# Side-chain changes in a nanobody against a cofactor biosynthesis domain

A leucine near the target's C-terminus stands out in this site, meeting the starting nanobody through both packing and backbone hydrogen bonding. The target is a dinitrogenase iron-molybdenum cofactor biosynthesis domain-containing protein from Piscirickettsiaceae.

Target sequence: MKIAFSSPNGKTLAGHAGKCPGFVVMEVKEGDVTSSLRVKLAKDQVFSQLAGPLSALPEHPLQGIDKLVTKGCGEGLVRRLASDGIEVIVTDVDTPEAFMETLTKV

Starting nanobody: EVQLVESGGGLVQPGGSLTLSCAASGSISLIIVMAWYRQAPGKKRELVAGIAGLGNTKYADSVKGRFTISRDNAKNSVYLQMNSLRAEDTAVYYCAVKTLKNPDGYHWGQGTLVTVSS

In silico complex, binder last:
């Protein structure tokens, strides 16, 4: 499973996912984070600039994500990502690591 | 608000099996933990099994190897497969969930009775 976090600085969660140029992408296997990478989007790759669904853009750096975690996301983008099977999670949690802790602790 | 509906309880002989189910509905923020608790007469409510959003599990020592918790995130549902049931497993079983917006407490179901008796 791949989870993308809106994070231009690579350390804290940010809002405005549709205009966000930078993400942290974590890969999770069997409840463990197996990789964590910073991903920058070119201007034409920012979600607000996409004309079609992410699934139709195999070269997009965020292709294959299952979840998008952000402090804010417009309703239109939420619906567009949901049509590709991508769940958008809006949260006030401050960091990708703190968010991941909520998903792994019983 | 969050509503939890348990099902699958009943009367079963020792050594038998039951599957408990619980579905969460209502105005739901992200569910971060789903769990089963039980309470026998005269005893405190105790954790039986819990499962986090990424599948990490925790079991009471008394049920390890006999019970299996699972969840279906698409259906906001949690299941407890109970095998090799014993008389001491007799209790009211409660579904419980913890949400991202209220991480310090559980939302509770009404409970379903499991009776293990000859």
């Amino acid at each position: 499973m791949k989870i993308a976090f809106s994070s231009p600085n690579g350390k804290t969660l940010a809002g405005h996912a549709g205009k966000c140029p930078g993400f942290v992408v974590m890969e999770v296997k069997e409840g463990d984070v197996t990789s964590s990478l910073r991903v920058k989007l070119a201007k034409d790759q920012v979600f607000s600039q996409l004309a079609g669904p992410l699934s139709a853009l195999p070269e997009h750096p965020l292709q294959g994500i299952d979840k998008l975690v952000t402090k804010g996301c417009g309703e239109g983008l939420v619906r567009r990502l949901a049509s590709d099977g991508i769940e958008v999670i809006v949260t006030d949690v401050d960091t990708p690591e703190a968010f991941m802790e909520t998903l792994t602790k019983v | 608000e969050v509503q939890l509906v348990e099902s699958g309880g009943g009367l079963v002989q020792p050594g038998g099996s039951l599957t408990l189910s619980c579905a969460a509905s209502g105005s739901i923020s992200l569910i971060i933990v789903m769990a089963w608790y039980r309470q026998a007469p005269g005893k405190k409510r105790e954790l039986v099994a819990g499962i986090a959003g990424l599948g990490n599990t925790k079991y009471a020592d008394s049920v390890k190897g006999r019970f299996t918790i699972s969840r279906d995130n698409a259906k906001n549902s949690v299941y407890l497969q109970m095998n090799s049931l014993r008389a001491e497993d007799t209790a009211v079983y409660y579904c419980a969930v913890k949400t991202l917006k209220n991480p310090d407490g559980y939302h509770w179901g009404q409970g379903t009775l499991v009776t293990v008796s000859s």

All structures and binding outcomes here are computed, and none has been checked by experiment. Numbering is sequential along each chain and follows no antibody scheme.

That leucine is target L103, in a helix contacted by all three of the binder's complementarity-determining regions (CDRs). Every change is made in the binder, on the running best, which at first is the starting nanobody.

## Mutant 1: V to L at position 33

V33 in CDR1 rests against target V106. The predicted effect of leucine is neutral for binding. L33 keeps that contact, so the extra carbon seems tolerated without benefit. V33 stays.

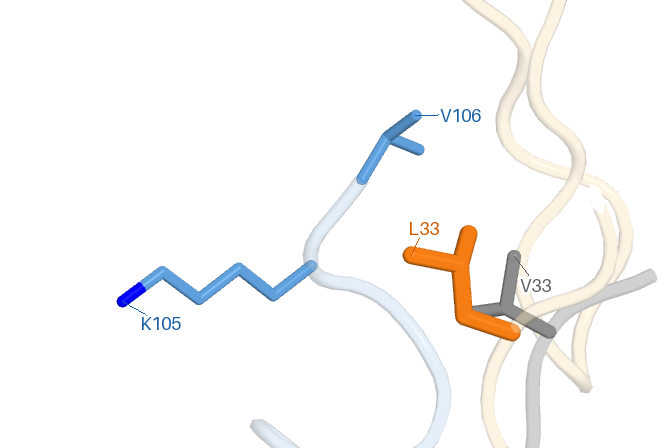
V to L at position 33, with the old side chain gray, the new one orange, and target K105 and V106 blue. Dashes in these pictures mark polar contacts in a single prediction; some don't hold up in repeat predictions, and the text doesn't count them.

## Mutant 2: L to I at position 100

L100 in CDR3 lies against F99 and T102 of the target helix. With isoleucine, modelled binding is on par with the running best. I100 meets the same residues, suggesting that either hydrophobic shape fits. L100 stays.

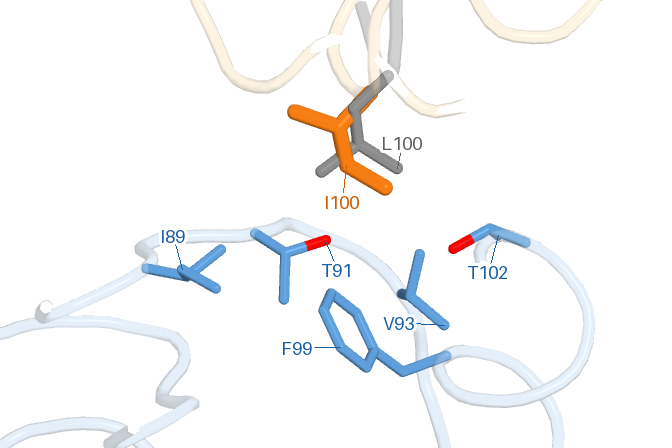
L to I at position 100, near target F99 and T102.

## Mutant 3: V to N at position 33

Asparagine replaces V33, the CDR1 neighbor of target V106. Predicted binding deteriorates, and V33 is retained. The mutant cannot be placed reliably. Since leucine is tolerated, a polar amide is probably a poor partner for the target's valine.

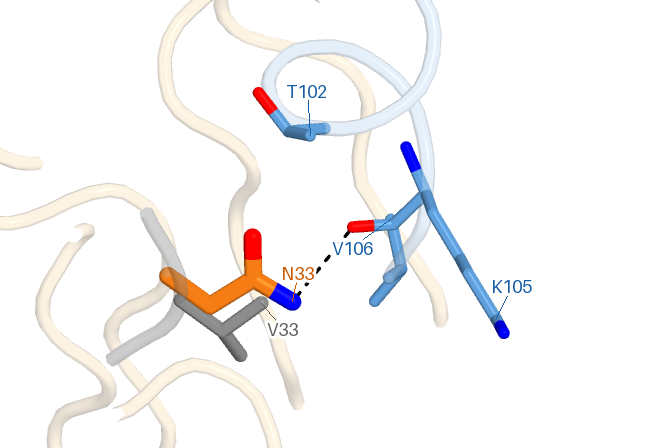
V to N at position 33, near target T102, K105 and V106.

## Mutant 4: N to H at position 56

N56 in CDR2 touches target T104. Given histidine, binding is expected to improve, and this mutant becomes the running best. H56 keeps T104 and also reaches target G31, so its flat ring may bridge the helix and a nearby loop.

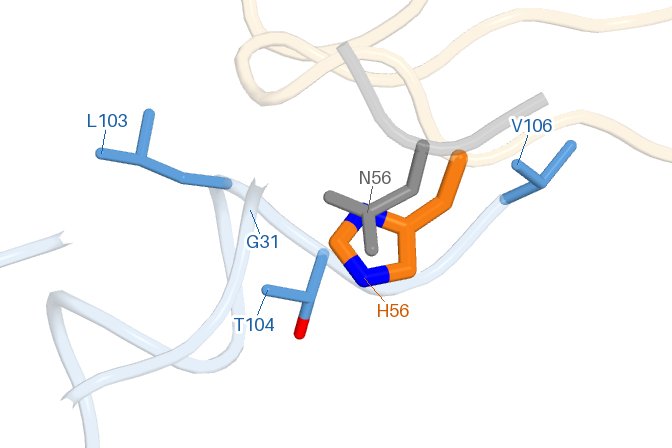
N to H at position 56, near target G31 and T104.

## Mutant 5: H to T at position 56

H56 now spans target G31 and T104. The computed effect of threonine is strongly unfavorable for binding. No dependable arrangement emerges, perhaps because a short side chain branching beside the backbone fits poorly. H56 stays.

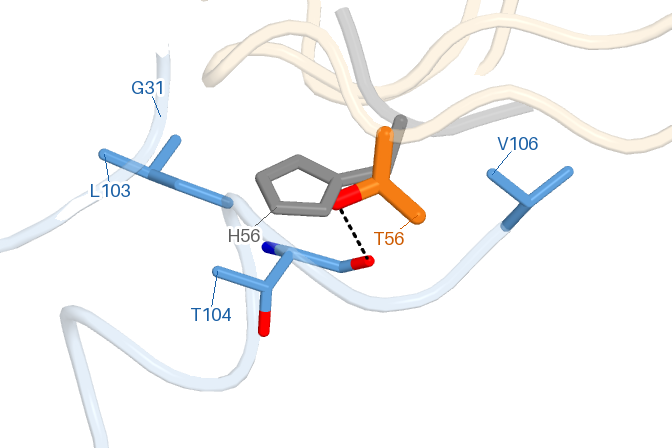
H to T at position 56, near target G31 and T104.

## Mutant 6: L to Y at position 54

L54 in CDR2 contacts target V28 and L103, and its backbone hydrogen-bonds to that of L103. With tyrosine, predicted binding is far worse than that of the running best. Placement becomes uncertain, and the ring may be too bulky for this hydrophobic spot. L54 stays.

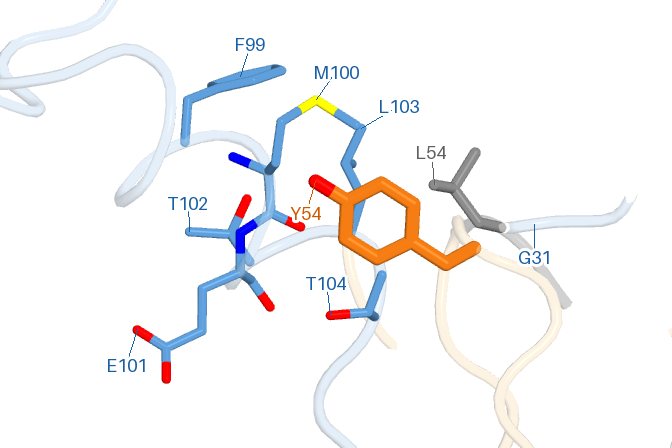
L to Y at position 54, overlaid on the earlier design's pose beside target M100, L103 and T104.

## Mutant 7: G to R at position 50

G50 in CDR2 only grazes target V106. For the arginine mutant, modelled binding deteriorates sharply. The complex has no trustworthy geometry, possibly because a long, charged side chain finds no room beside the valine. G50 stays.

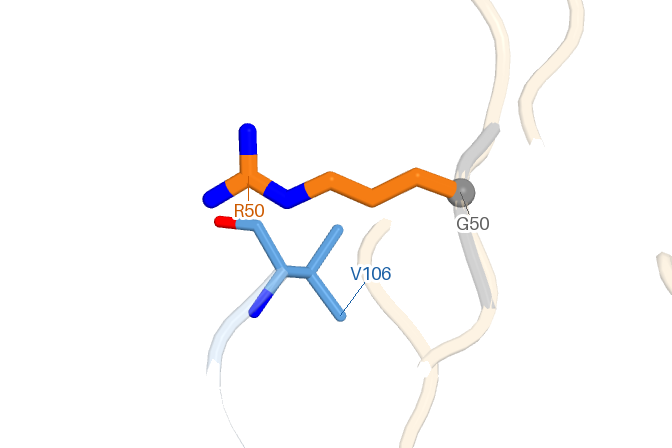
G to R at position 50, overlaid on the earlier design's pose beside target V106.

## Mutant 8: L to I at position 100, with H56

In the current running best, binder L100 touches just T102 on the target. Given isoleucine, expected binding is essentially unaltered. I100 contacts target F99 as well, but that brings no evident advantage. L100 stays.

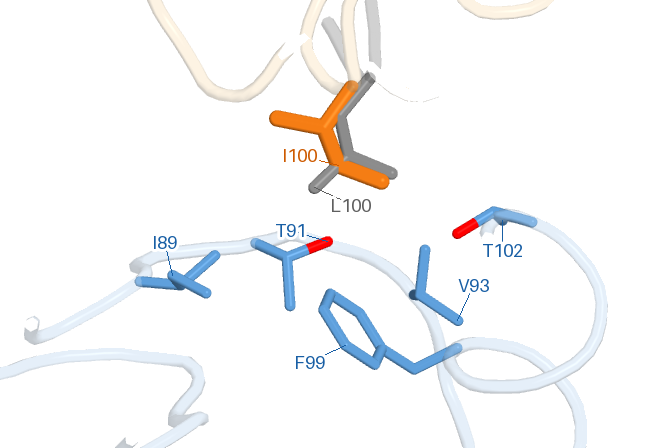
L to I at position 100, near target T91, F99 and T102.

## Mutant 9: H to V at position 56

Valine replaces the histidine lying against target G31 and T104. The predicted effect is strongly unfavorable, and H56 is kept. The binder's position is unresolved. Valine and threonine both branch at the beta carbon, unlike asparagine and histidine, so shape probably matters more than polarity here.

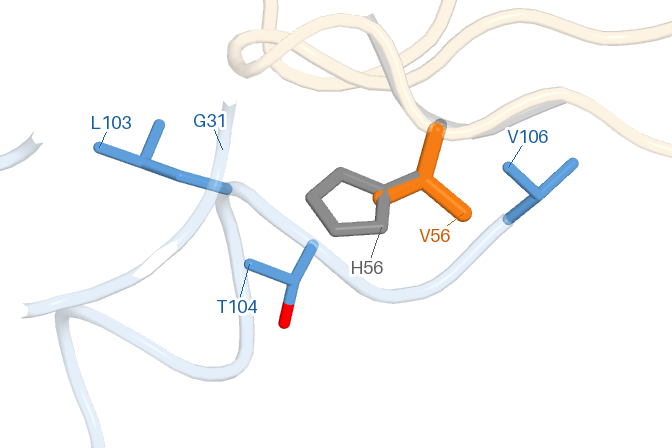
H to V at position 56, near target G31 and T104.

## Mutant 10: P to R at position 103

Binder P103 in CDR3 makes no lasting contact with the target. With arginine, computed binding is better than that of the running best, and the change is carried forward. R103 forms a salt bridge with D92 in a target loop, and this added charge pair likely explains the gain.

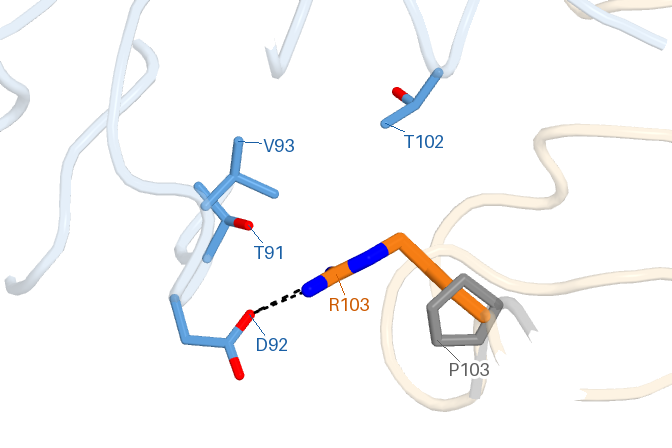
P to R at position 103, near target T91, D92 and V93.

## Mutant 11: K to W at position 58

K58 in CDR2 leans on target V106. For the tryptophan mutant, predicted binding deteriorates greatly. No convincing bound structure results. Lysine's slender, flexible chain may lie along the valine where a rigid indole cannot. K58 stays.

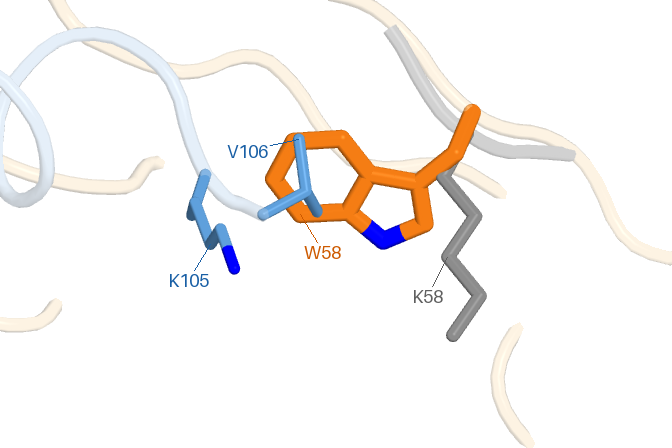
K to W at position 58, overlaid on the earlier design's pose beside target K105 and V106.

## Mutant 12: G to M at position 50

G50 has only a glancing contact with target V106. Given methionine, expected binding is much diminished. M50 presses against V106, but binder V33 loses its own contact there, suggesting that the new side chain disrupts existing packing. G50 stays.

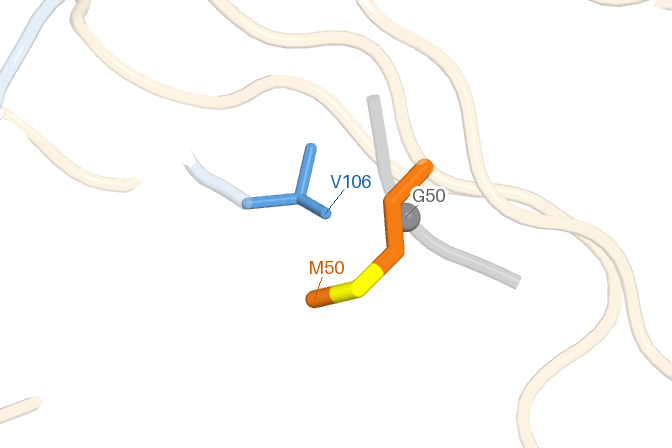
G to M at position 50, near target V106.

## Mutant 13: G to L at position 53

G53 in CDR2 shares a backbone hydrogen bond with target L103. The modelled effect of leucine is neutral for binding. L53 keeps the bond and adds packing against L103, so there appears to be room, though this contact alone gains little. G53 stays.

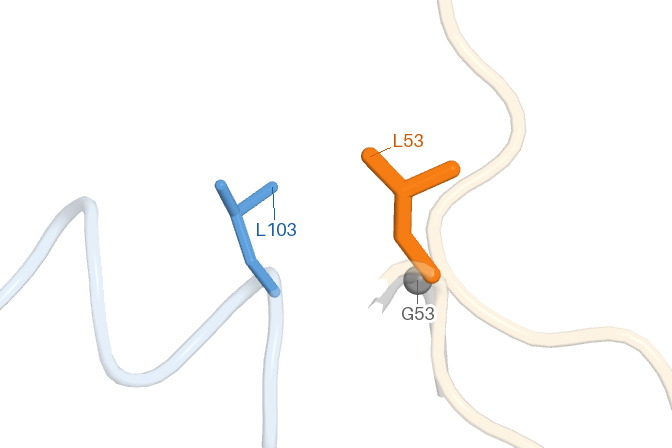
G to L at position 53, near target L103.

## Mutant 14: L to Y at position 54, with R103

L54 now sits among target V28, L103 and T104, with its backbone bond to L103 intact. With tyrosine, predicted binding is again far worse than that of the running best. The pose is again doubtful, so the CDR3 salt bridge apparently cannot offset a poor fit here. L54 stays.

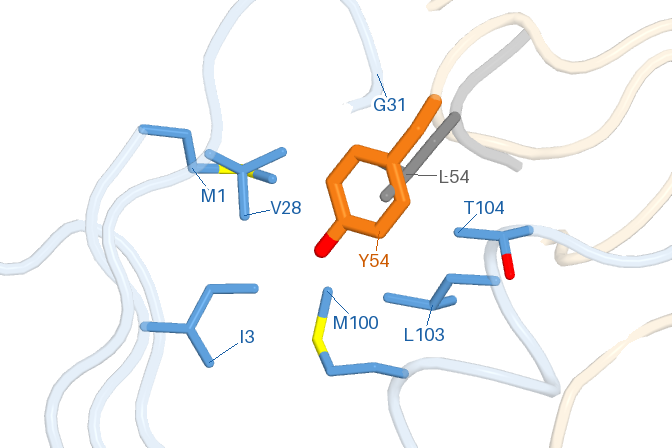
L to Y at position 54, near target V28, L103 and T104.

## Mutant 15: G to E at position 50

Glutamate replaces G50, at the fringe of target V106. Computed binding deteriorates steeply, and G50 is retained. No reliable complex emerges. Positive, neutral and negative replacements all fare badly, which points to limited space more than to charge.

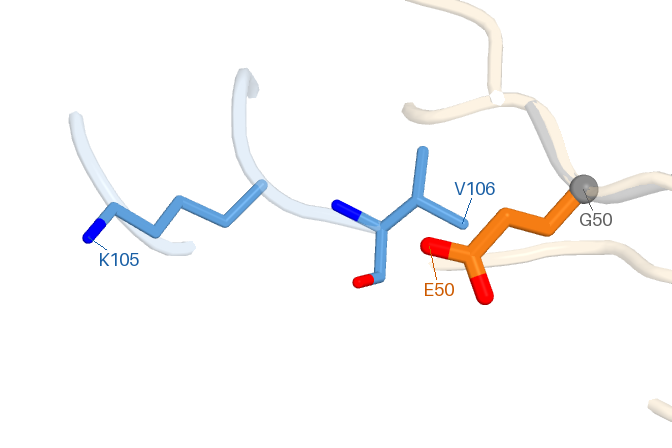
G to E at position 50, overlaid on the earlier design's pose beside target K105 and V106.

## Mutant 16: L to M at position 54

L54 contacts target V28, L103 and T104. Given methionine, expected binding is greatly diminished, so L54 stays. M54 keeps those partners and the backbone bond while also reaching target M1, G31 and M100. These contacts do not explain the loss, though ordering a more flexible chain may be costly.

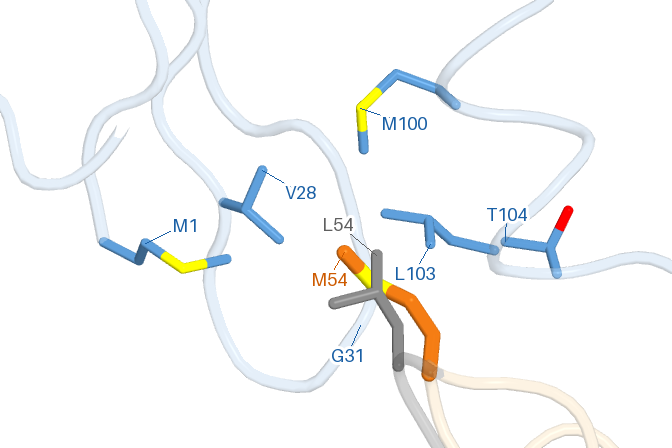
L to M at position 54, near target M1, V28, M100 and L103.

## Mutant 17: L to G at position 54

Glycine removes the side chain that meets target V28, L103 and T104. The predicted effect is strongly unfavorable for binding. The binder has no well-defined placement, plausibly because hydrophobic packing is lost and the loop loosens. L54 stays.

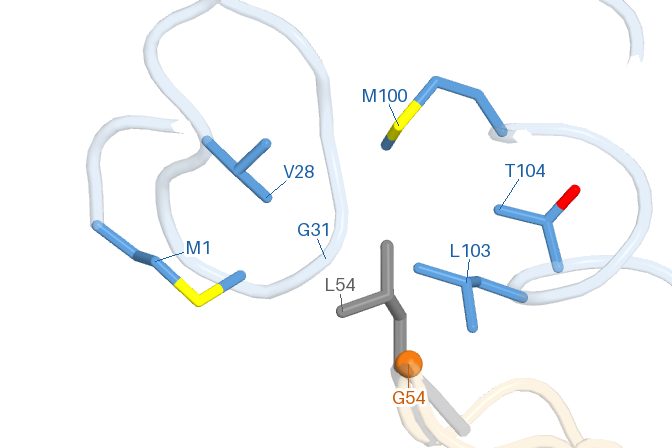
L to G at position 54, near target V28, L103 and T104.

## Mutant 18: G to Y at position 53

G53 holds target L103 through a backbone hydrogen bond alone. With tyrosine, modelled binding is far better than that of the running best, and the change is carried forward. Y53 keeps the bond, lies against target L103 and K67, and hydrogen-bonds to K67. Because leucine touches L103 without benefit, reaching K67 on its strand is the likely source of the gain.

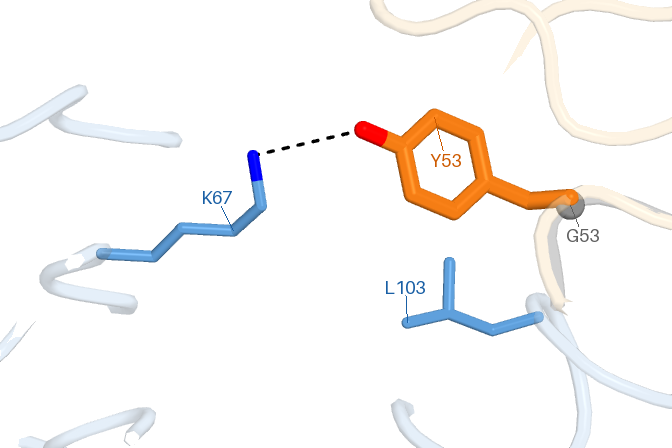
G to Y at position 53, near target K67 and L103.

## Mutant 19: A to L at position 52

A52 in CDR2 sits against target T104. For the leucine mutant, predicted binding deteriorates severely. Its docking is uncertain, but the added bulk may push binder residues 53 and 54 away from their backbone partner. A52 stays.

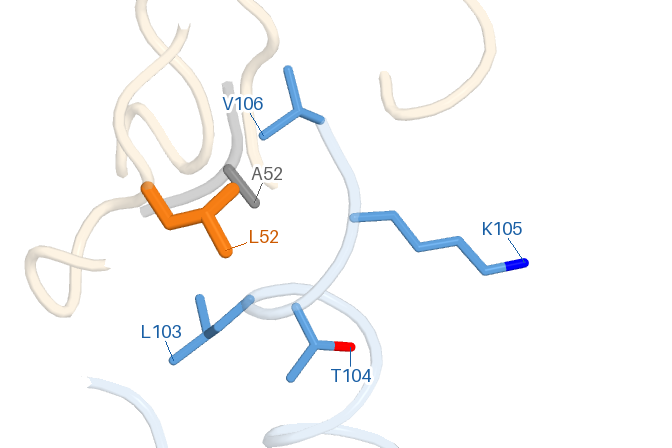
A to L at position 52, near target L103 and T104.

## The overall best

Mutant 18 is the overall best, with a confidently modelled interface and far better predicted binding than the start. It combines G to Y at position 53, N to H at position 56 and P to R at position 103.

Final nanobody: EVQLVESGGGLVQPGGSLTLSCAASGSISLIIVMAWYRQAPGKKRELVAGIAYLGHTKYADSVKGRFTISRDNAKNSVYLQMNSLRAEDTAVYYCAVKTLKNRDGYHWGQGTLVTVSS

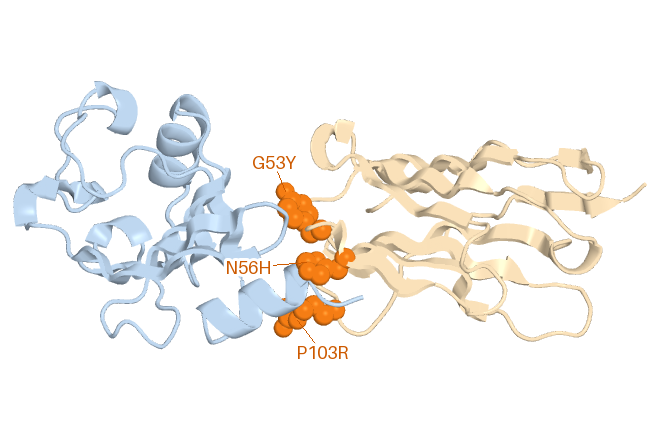
The whole final complex, with the target pale blue, the binder pale orange, and side chains that differ from the start as orange spheres.

## What this target wants from a binder

The predictions favor an interface centered on CDR2, with the backbone at positions 53 and 54 hydrogen-bonded to target L103. Position 53 does best with a tyrosine that reaches target K67. Position 54 prefers leucine's compact hydrophobic shape against target V28, G31, L103 and T104, and position 56 prefers histidine beside target G31 and T104.

Around this core, they favor arginine at 103 to pair with target D92, valine or leucine at 33 against target V106, and leucine or isoleucine at 100 along the target helix. Binder I32 also touches target T102 but is untested.

Glycine at 50, alanine at 52 and lysine at 58 are best kept. The predictions argue against a large side chain at 50, extra bulk at 52 or 58, a polar amide at 33, beta branching at 56, and tyrosine, methionine or glycine at 54, even where a change adds contacts.